Interviewer: How does a binder grip a site where lysines and arginines lie alongside small polar residues and greasy side chains? That is the problem posed by this MADF domain-containing protein from Macrosiphini.

The target is: MATSKSKYSLNEENVLKLITLYRHHEVLWNVKLSQYKNKDARNQAYKTISEEMNEPNFGPSDVPIKIKNLRTGYHQEKRKVEDSKKSASGANDVYKPKVFWFEALDIFLHPVVESRKTHSNLVIF

The starting minibinder, 67 residues long, is: MIDLKAMSRDELHDYLEDTIEELYDNEDEDPGSAEVKELKRLIDRMLDLLFQFMKENGEFDYFEEDQ

Predicted complex (target, then binder):
Amino acid sequence: MATSKSKYSLNEENVLKLITLYRHHEVLWNVKLSQYKNKDARNQAYKTISEEMNEPNFGPSDVPIKIKNLRTGYHQEKRKVEDSKKSASGANDVYKPKVFWFEALDIFLHPVVESRKTHSNLVIF
Amino acid sequence: MIDLKAMSRDELHDYLEDTIEELYDNEDEDPGSAEVKELKRLIDRMLDLLFQFMKENGEFDYFEEDQ
């Protein structure tokens, strides 16, 4: 039997709220932070996010699943954008993701995904 | 080597992220190399597996809705 709640479409407001909370917790996405691999820090961030989401069926274990799924979709959409740039000469011909959450993720994931990561300049405080 | 179907969901997510970073690094240097092509195929397979998991578990309906 499935142990998780029955799944359904995500509410747009809840998805955007989750992304906003995710953005505030750099340990979850900024690979340059020394705490990025710290599981206690990540688990605490998941707990905080789930509490602020305040949904009875959305607990701390659901947060990493939703975030990872959002990142998976982001990577596929980002590849469509980047591939279309190779064939387009102007911004009007570049693929534009229609999903409502892409821009919200791209604001803070864009530098991590596009930048070469051989230098840790992004972790300077 | 790595068997994607044997990986847990968390392992797939981590491996996907690492593979994407490796692709961006290698694509800048030699976008047409065999290594870049292999990385892209690997990413596509991981994305397919992860999207299938999401659909089977109803985790995201406003996701990847290509015809």
């Amino acid at each position: 039997m499935a142990t998780s709640k029955s799944k359904y479409s995500l509410n747009e407001e809840n998805v955007l709220k989750l992304i906003t909370l995710y953005r505030h917790h750099e340990v979850l996405w900024n690979v340059k932070l020394s705490q990025y691999k710290n599981k206690d820090a990540r688990n605490q961030a998941y707990k905080t996010i789930s509490e602020e989401m305040n949904e009875p069926n959305f607990g701390p274990s659901d947060v990493p699943i939703k975030i990872k799924n959002l990142r998976t979709g982001y990577h596929q959409e980002k590849r469509k954008v980047e591939d279309s740039k190779k064939s387009a000469s102007g911004a009007n011909d570049v693929y534009k993701p229609k999903v409502f959450w892409f821009e919200a993720l791209d604001i803070f994931l864009h530098p991590v995904v596009e930048s070469r990561k051989t230098h840790s300049n992004l972790v300077i405080f | 080597m790595i068997d994607l179907k044997a990986m847990s969901r968390d392992e797939l997510h981590d491996y996907l992220e690492d593979t994407i970073e490796e692709l961006y690094d290698n694509e800048d240097e030699d976008p047409g190399s065999a290594e870049v092509k292999e990385l892209k195929r690997l990413i596509d397979r991981m994305l397919d597996l992860l999207f299938q998991f999401m659909k089977e578990n109803g985790e995201f309906d406003y996701f990847e809705e290509d015809q």

Designer: It has to match both charge and shape. The starting design, our first template, offers two helices and a tail loop. All structures and outcomes here come from computed predictions, with no affinity measured. Residues belong to the binder unless I assign them to the target.

Interviewer: What does E59W do in the tail?

Designer: The candidate is less likely to bind, by the model, so the template stays. Glu59 hydrogen-bonds to target Asn69, whereas tryptophan rests against target Asn69 and Leu70. Tyr62 also loses its backbone hydrogen bond to target Trp101, suggesting that the bulky ring disturbs the tail.

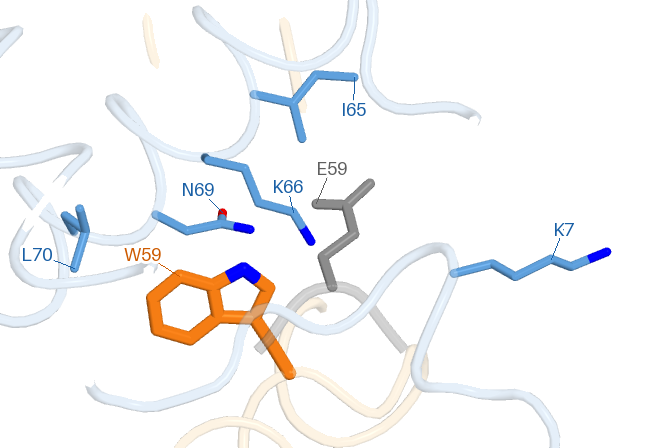
E59W is shown near target Asn69 and Leu70, with the old side chain gray, the new one orange and target residues blue. Dashes in these pictures mark polar contacts in a single prediction; some don't hold up in repeat predictions, and the text doesn't count them.

Interviewer: And D10E, in the first helix?

Designer: The predicted chance of binding is about the same. Either acid forms a salt bridge with target Lys68. Glu27 gains one with target Lys86, to no clear benefit, and Asp10 stays.

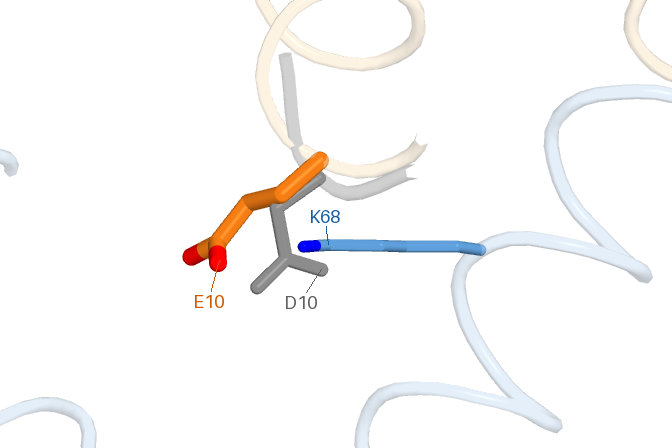
D10E is shown beside target Lys68.

Interviewer: What about L47I, in the second helix?

Designer: By the model, this candidate is more likely to bind, and it becomes the template. Leucine lies against target Thr72, while isoleucine also reaches target His75 and Gln76. Branching closer to the backbone may fit this stretch of target helix better.

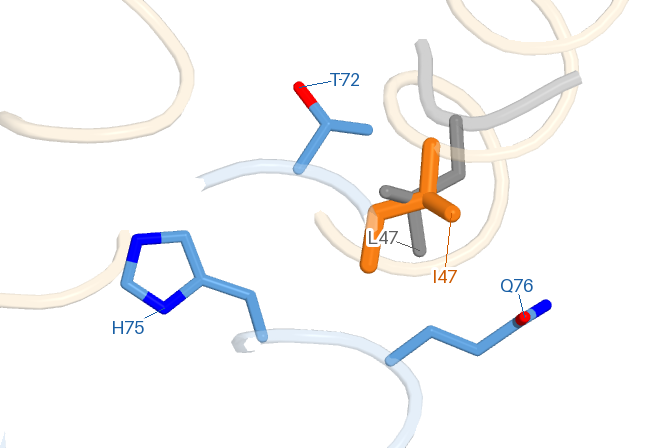
L47I is shown with target Thr72, His75 and Gln76.

Interviewer: Suppose I20N and L23W in the first helix join F63H in the tail?

Designer: Binding becomes less likely in the model, and none is kept. Phe63 sits against target Asn69, Leu70, Gly73 and Trp101, but histidine finds no lasting contact, and the binder shifts. Asn20 adds a hydrogen bond to target His75, and Trp23 only grazes the surface. Losing the phenyl ring's packing is a plausible cause, though it is not isolated.

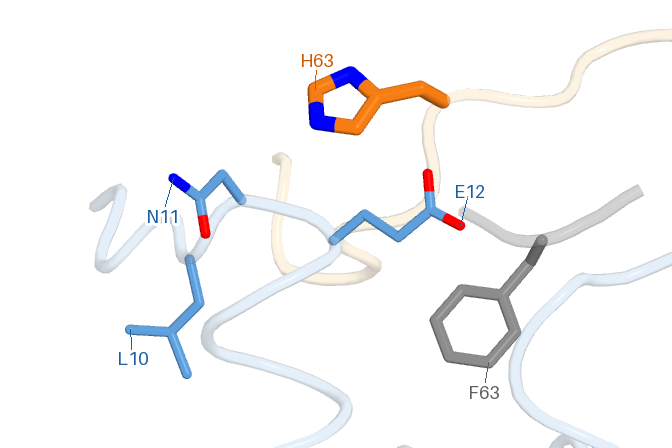
F63H is shown near target Leu10, Asn11 and Glu12, with the old binder laid onto the new pose.

Interviewer: How do D10Y, H13E, I20Y and E65M fare?

Designer: The model makes this candidate less likely to bind, so the template holds. Tyr10 gives up the salt bridge to target Lys68, which Glu13 takes over. Tyr20 hydrogen-bonds to target His75, but the binder moves and Glu17 loses that histidine. In the tail, Met65 only brushes target Val99, where glutamate packed. The new contacts apparently fail to repay those lost.

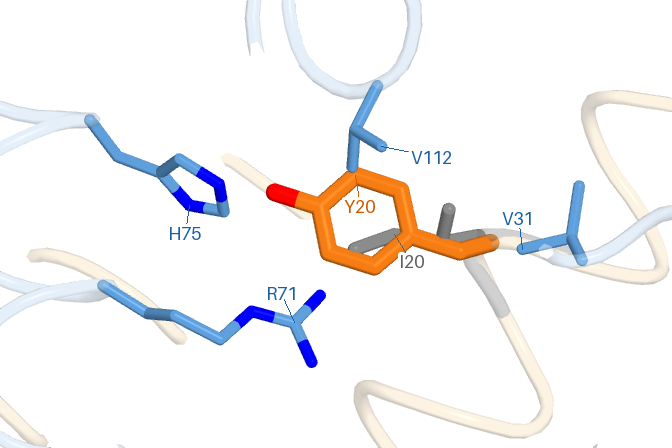
I20Y is shown near target Arg71 and His75, with the old binder laid onto the new pose.

Interviewer: What comes of L16Q, I47L, E59H and Q67L?

Designer: That combination is far less likely to bind, by the model, and is dropped. Leu47 still packs and His59 makes a backbone hydrogen bond to target Asn69, while Gln16 and Leu67 have no stable partner. The binder repositions, parting Glu17 from target Arg71 and His75, and His13 from target Thr72. Displacing the first helix may be the cost.

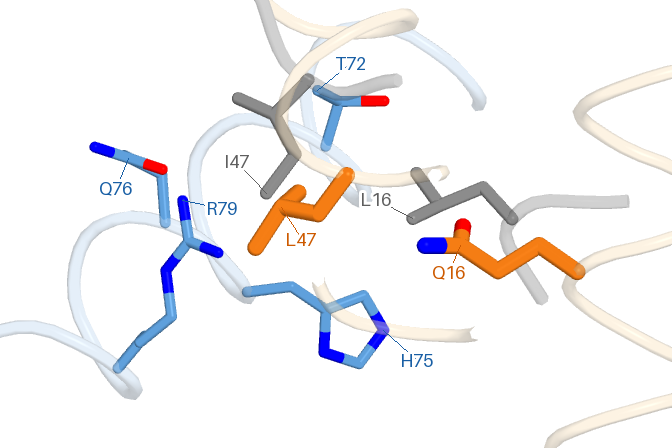
I47L and L16Q are shown with target Thr72, His75, Gln76 and Arg79.

Interviewer: And H13D, I43M and E59Y?

Designer: Less likely to bind, the model says, so nothing carries forward. Asp13 lacks histidine's hydrogen bond to target Thr72, and Met43 loses a faint touch on target Arg79. Tyr59 trades a hydrogen bond for packing around target Asn69. The pose changes and Glu17 again leaves target His75, which may contribute.

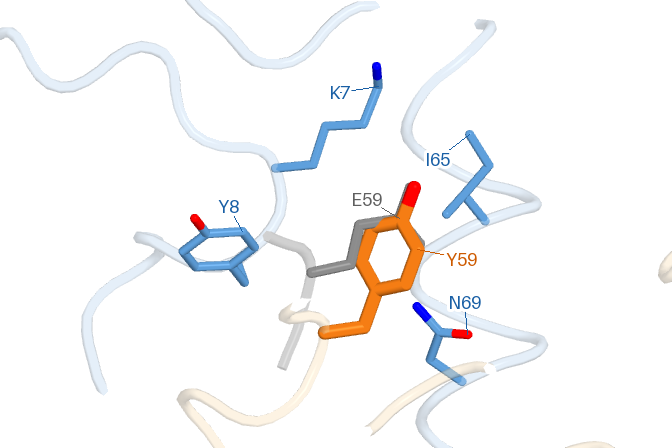
E59Y is shown with target Lys7, Ile65 and Asn69.

Interviewer: What happens with H13R, I47L and F51L, across both helices?

Designer: Predicted binding is far less likely, and the template stays. The original residues line the target helix from Lys68 to Gln76. The candidate cannot be placed reliably, so contacts cannot tell us which edit matters.

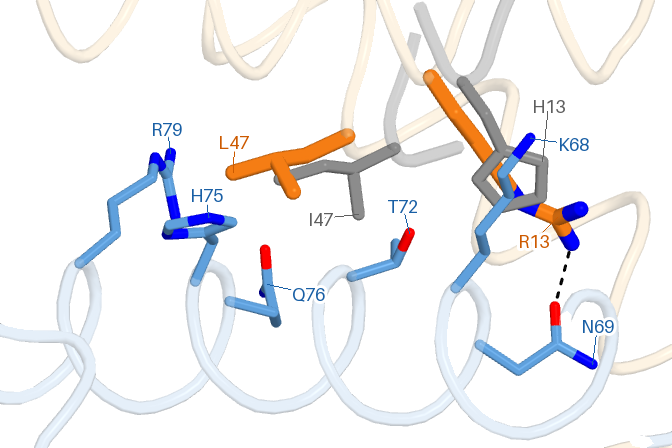
I47L and H13R are shown with target Lys68, Thr72, His75 and Gln76.

Interviewer: How about K5E, D10N, K55R and Y62F?

Designer: The model finds it about as likely to bind, and it is not adopted. In the tail, Phe62 packs more widely than tyrosine, reaching target Lys66, Asn69 and Leu70. Asn10 reduces the salt bridge with target Lys68 to a hydrogen bond, so gain and loss might cancel. Positions 5 and 55 stay unengaged.

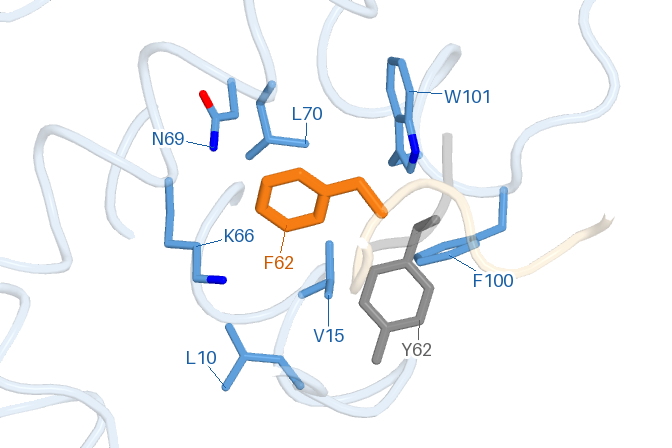
Y62F is shown among target Val15, Lys66, Asn69, Leu70 and Trp101.

Interviewer: What do I20V, E27I and F51L do in the helices?

Designer: They give a new template, more likely to bind by the model. Val20 still meets target His75, Ile27 loses the salt bridge to target Lys86, and Leu51 keeps only target Thr72 among phenylalanine's partners. Glu17 gains packing against target Arg71, but the contacts do not readily explain the improvement.

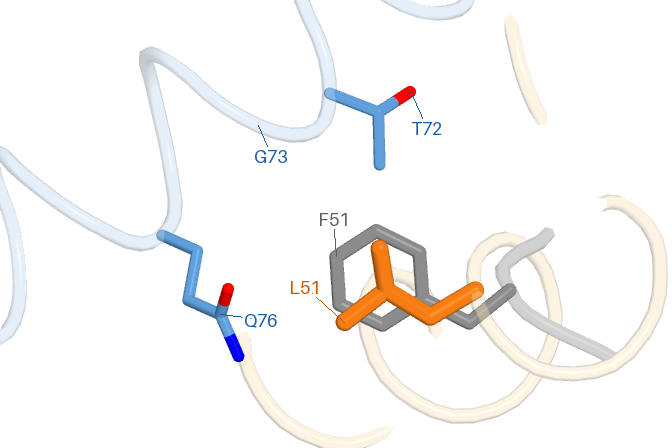
F51L is shown with target Thr72, Gly73 and Gln76.

Interviewer: And H13Y, E17D, Y62I and F63S?

Designer: This one is far less likely to bind in the model and is set aside. No dependable pose emerges. In the template, Glu17 holds target Arg71 and His75, while the tail's rings cover the area around target Leu70. Shortening the acid and removing those rings could undermine both patches.

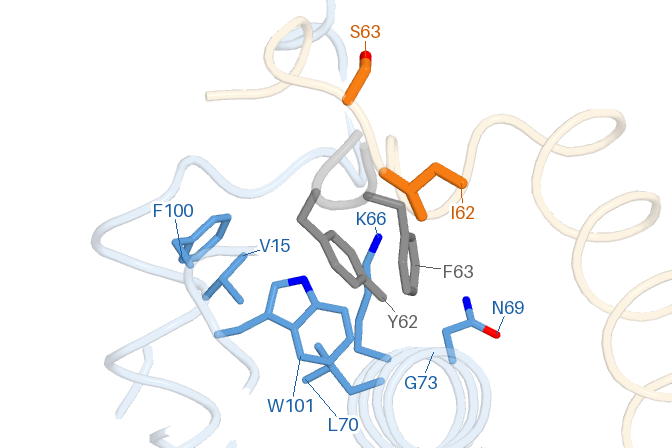
Y62I and F63S are shown near target Leu70 and Trp101, with the candidate laid onto the template's pose.

Interviewer: What about S8T, F53I and Y62F?

Designer: The modelled likelihood of binding hardly moves, and the template is unchanged. Loop position 8 and helix position 53 have no regular target partner before or after. Phe62 again broadens its packing, and Asp61 gains a salt bridge to target Lys66, without evident reward.

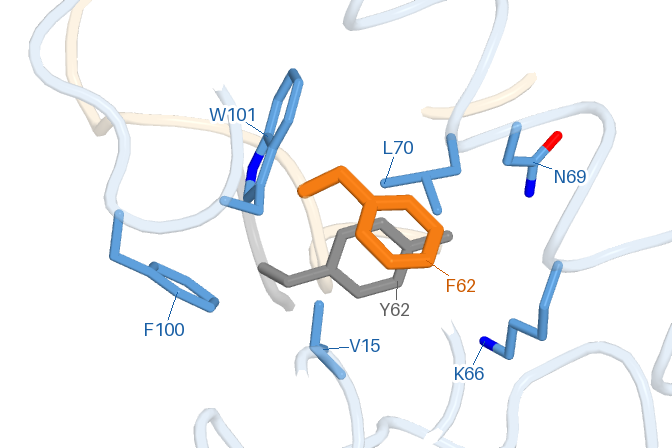
Y62F is shown with target Val15, Lys66, Leu70 and Trp101.

Interviewer: And Y62F with R9P and F63M?

Designer: Binding is predicted to be about equally likely, so these are not kept. Proline removes the first helix's hydrogen bond from Arg9 to target Asn69. Phe62 packs against target Trp101 without the backbone bond, and Met63 retains target Gly73 and Trp101. Another greasy side chain seems tolerable at 63 in this company.

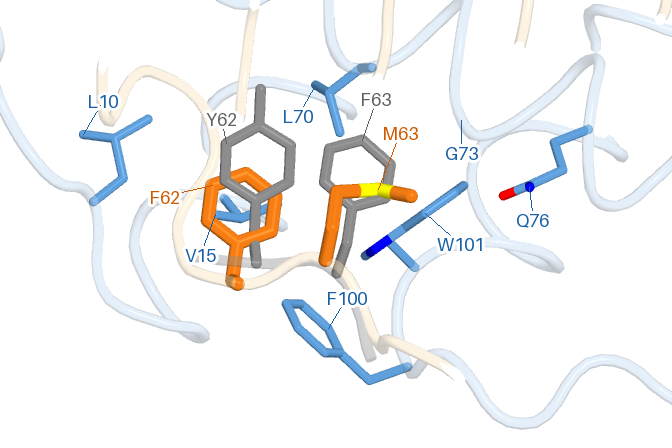
Y62F and F63M are shown near target Val15, Leu70, Gly73 and Trp101.

Interviewer: Where do R9Y, E21Y and F63Y lead?

Designer: To a candidate less likely to bind, by the model, leaving the template in place. Tyr9 preserves the hydrogen bond to target Asn69, and Tyr21 adds packing around target Val113. Tyr63 bonds to target Glu77 but leaves target Asn69 and Leu70 as the binder shifts. That rearrangement may outweigh the additions.

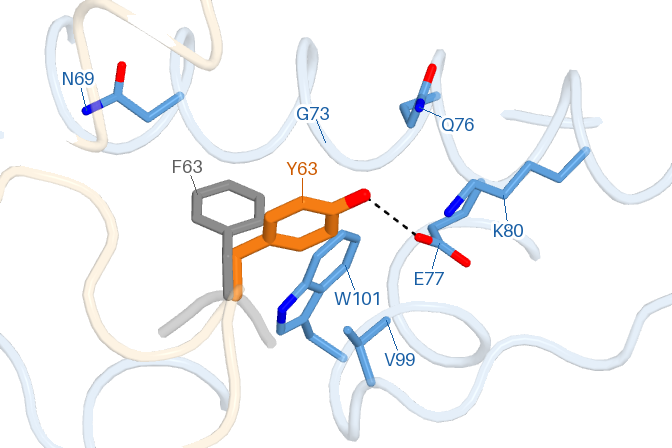
F63Y is shown with target Asn69, Gly73, Glu77 and Trp101.

Interviewer: What of D28E, K40E, Y62F and E64V?

Designer: The model rates it more likely to bind, and it takes over as template. In the second helix, Lys40 sits near the like charge of target Lys86, whereas Glu40 forms salt bridges with target Arg79 and Lys86, despite nearby target Asp83. Val64 gains packing on target Val99, Phe62 spreads out, and Phe63 loses target Trp101. Glu28 has no lasting contact. Earlier candidates with Y62F came out level, so the charge reversal or valine may be responsible, but neither is isolated.

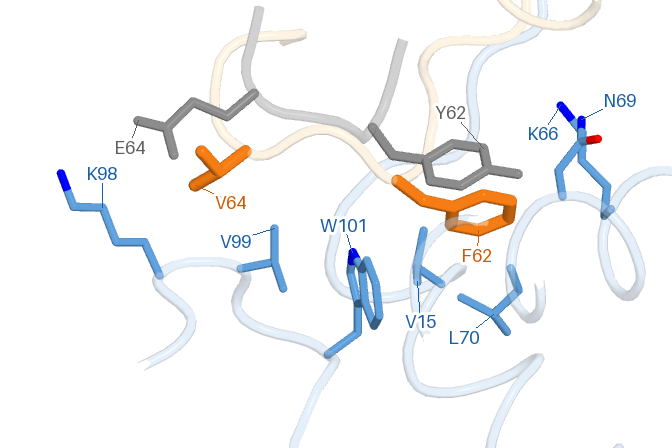
Y62F and E64V are shown with target Val15, Leu70, Val99 and Trp101.

Interviewer: How do H13Q, V20S, D44W and M54H fare in the helices?

Designer: They leave the candidate far less likely to bind, by the model, and are discarded. Its placement is too uncertain to read contacts. Tryptophan cannot reproduce Asp44's salt bridge to target Arg79, and more polar residues may spoil Val20's packing on target His75 and Met54's on target Asn69 and Thr72.

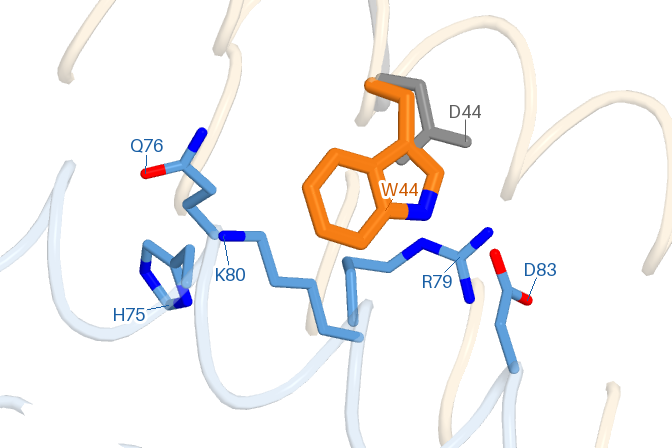
D44W is shown near target Arg79 and Asp83, with the candidate laid onto the template's pose.

Interviewer: Which design comes out best overall?

Designer: The template carrying L47I, I20V, E27I, F51L, D28E, K40E, Y62F and E64V. By the model, it is far more likely to bind than the start, and its interface is confidently predicted.

Its sequence is: MIDLKAMSRDELHDYLEDTVEELYDNIEEDPGSAEVKELERLIDRMIDLLLQFMKENGEFDFFVEDQ

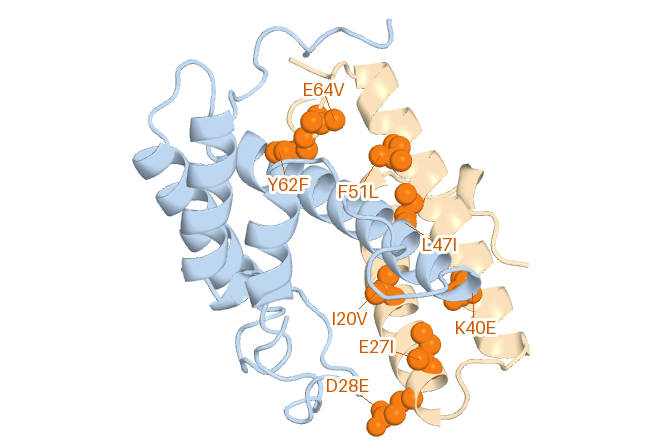
The whole final complex is shown with the target pale blue, the binder pale orange and side chains that differ from the start as orange spheres.

Interviewer: So what does this target want from a binder?

Designer: The predictions favor acids facing its positive charges: Asp10 at target Lys68, Glu17 at target Arg71, Glu40 and Asp44 around target Arg79, and Asp61 at target Lys66. Between them, they favor aliphatic packing from Val20, Ile47, Leu50, Leu51 and Met54 along the target helix from Asn69 to Gln76. Ile47 is the only gain traced to a single edit.

In the tail, they favor Glu59 hydrogen-bonding to target Asn69, an aromatic ring at 62 beside target Leu70 and Trp101, and possibly valine at 64 against target Val99. They disfavor tryptophan at 59. With less certainty, because those edits come in groups, they also argue against polar groups at 63, replacing His13, and changes that pull Glu17 away from target His75.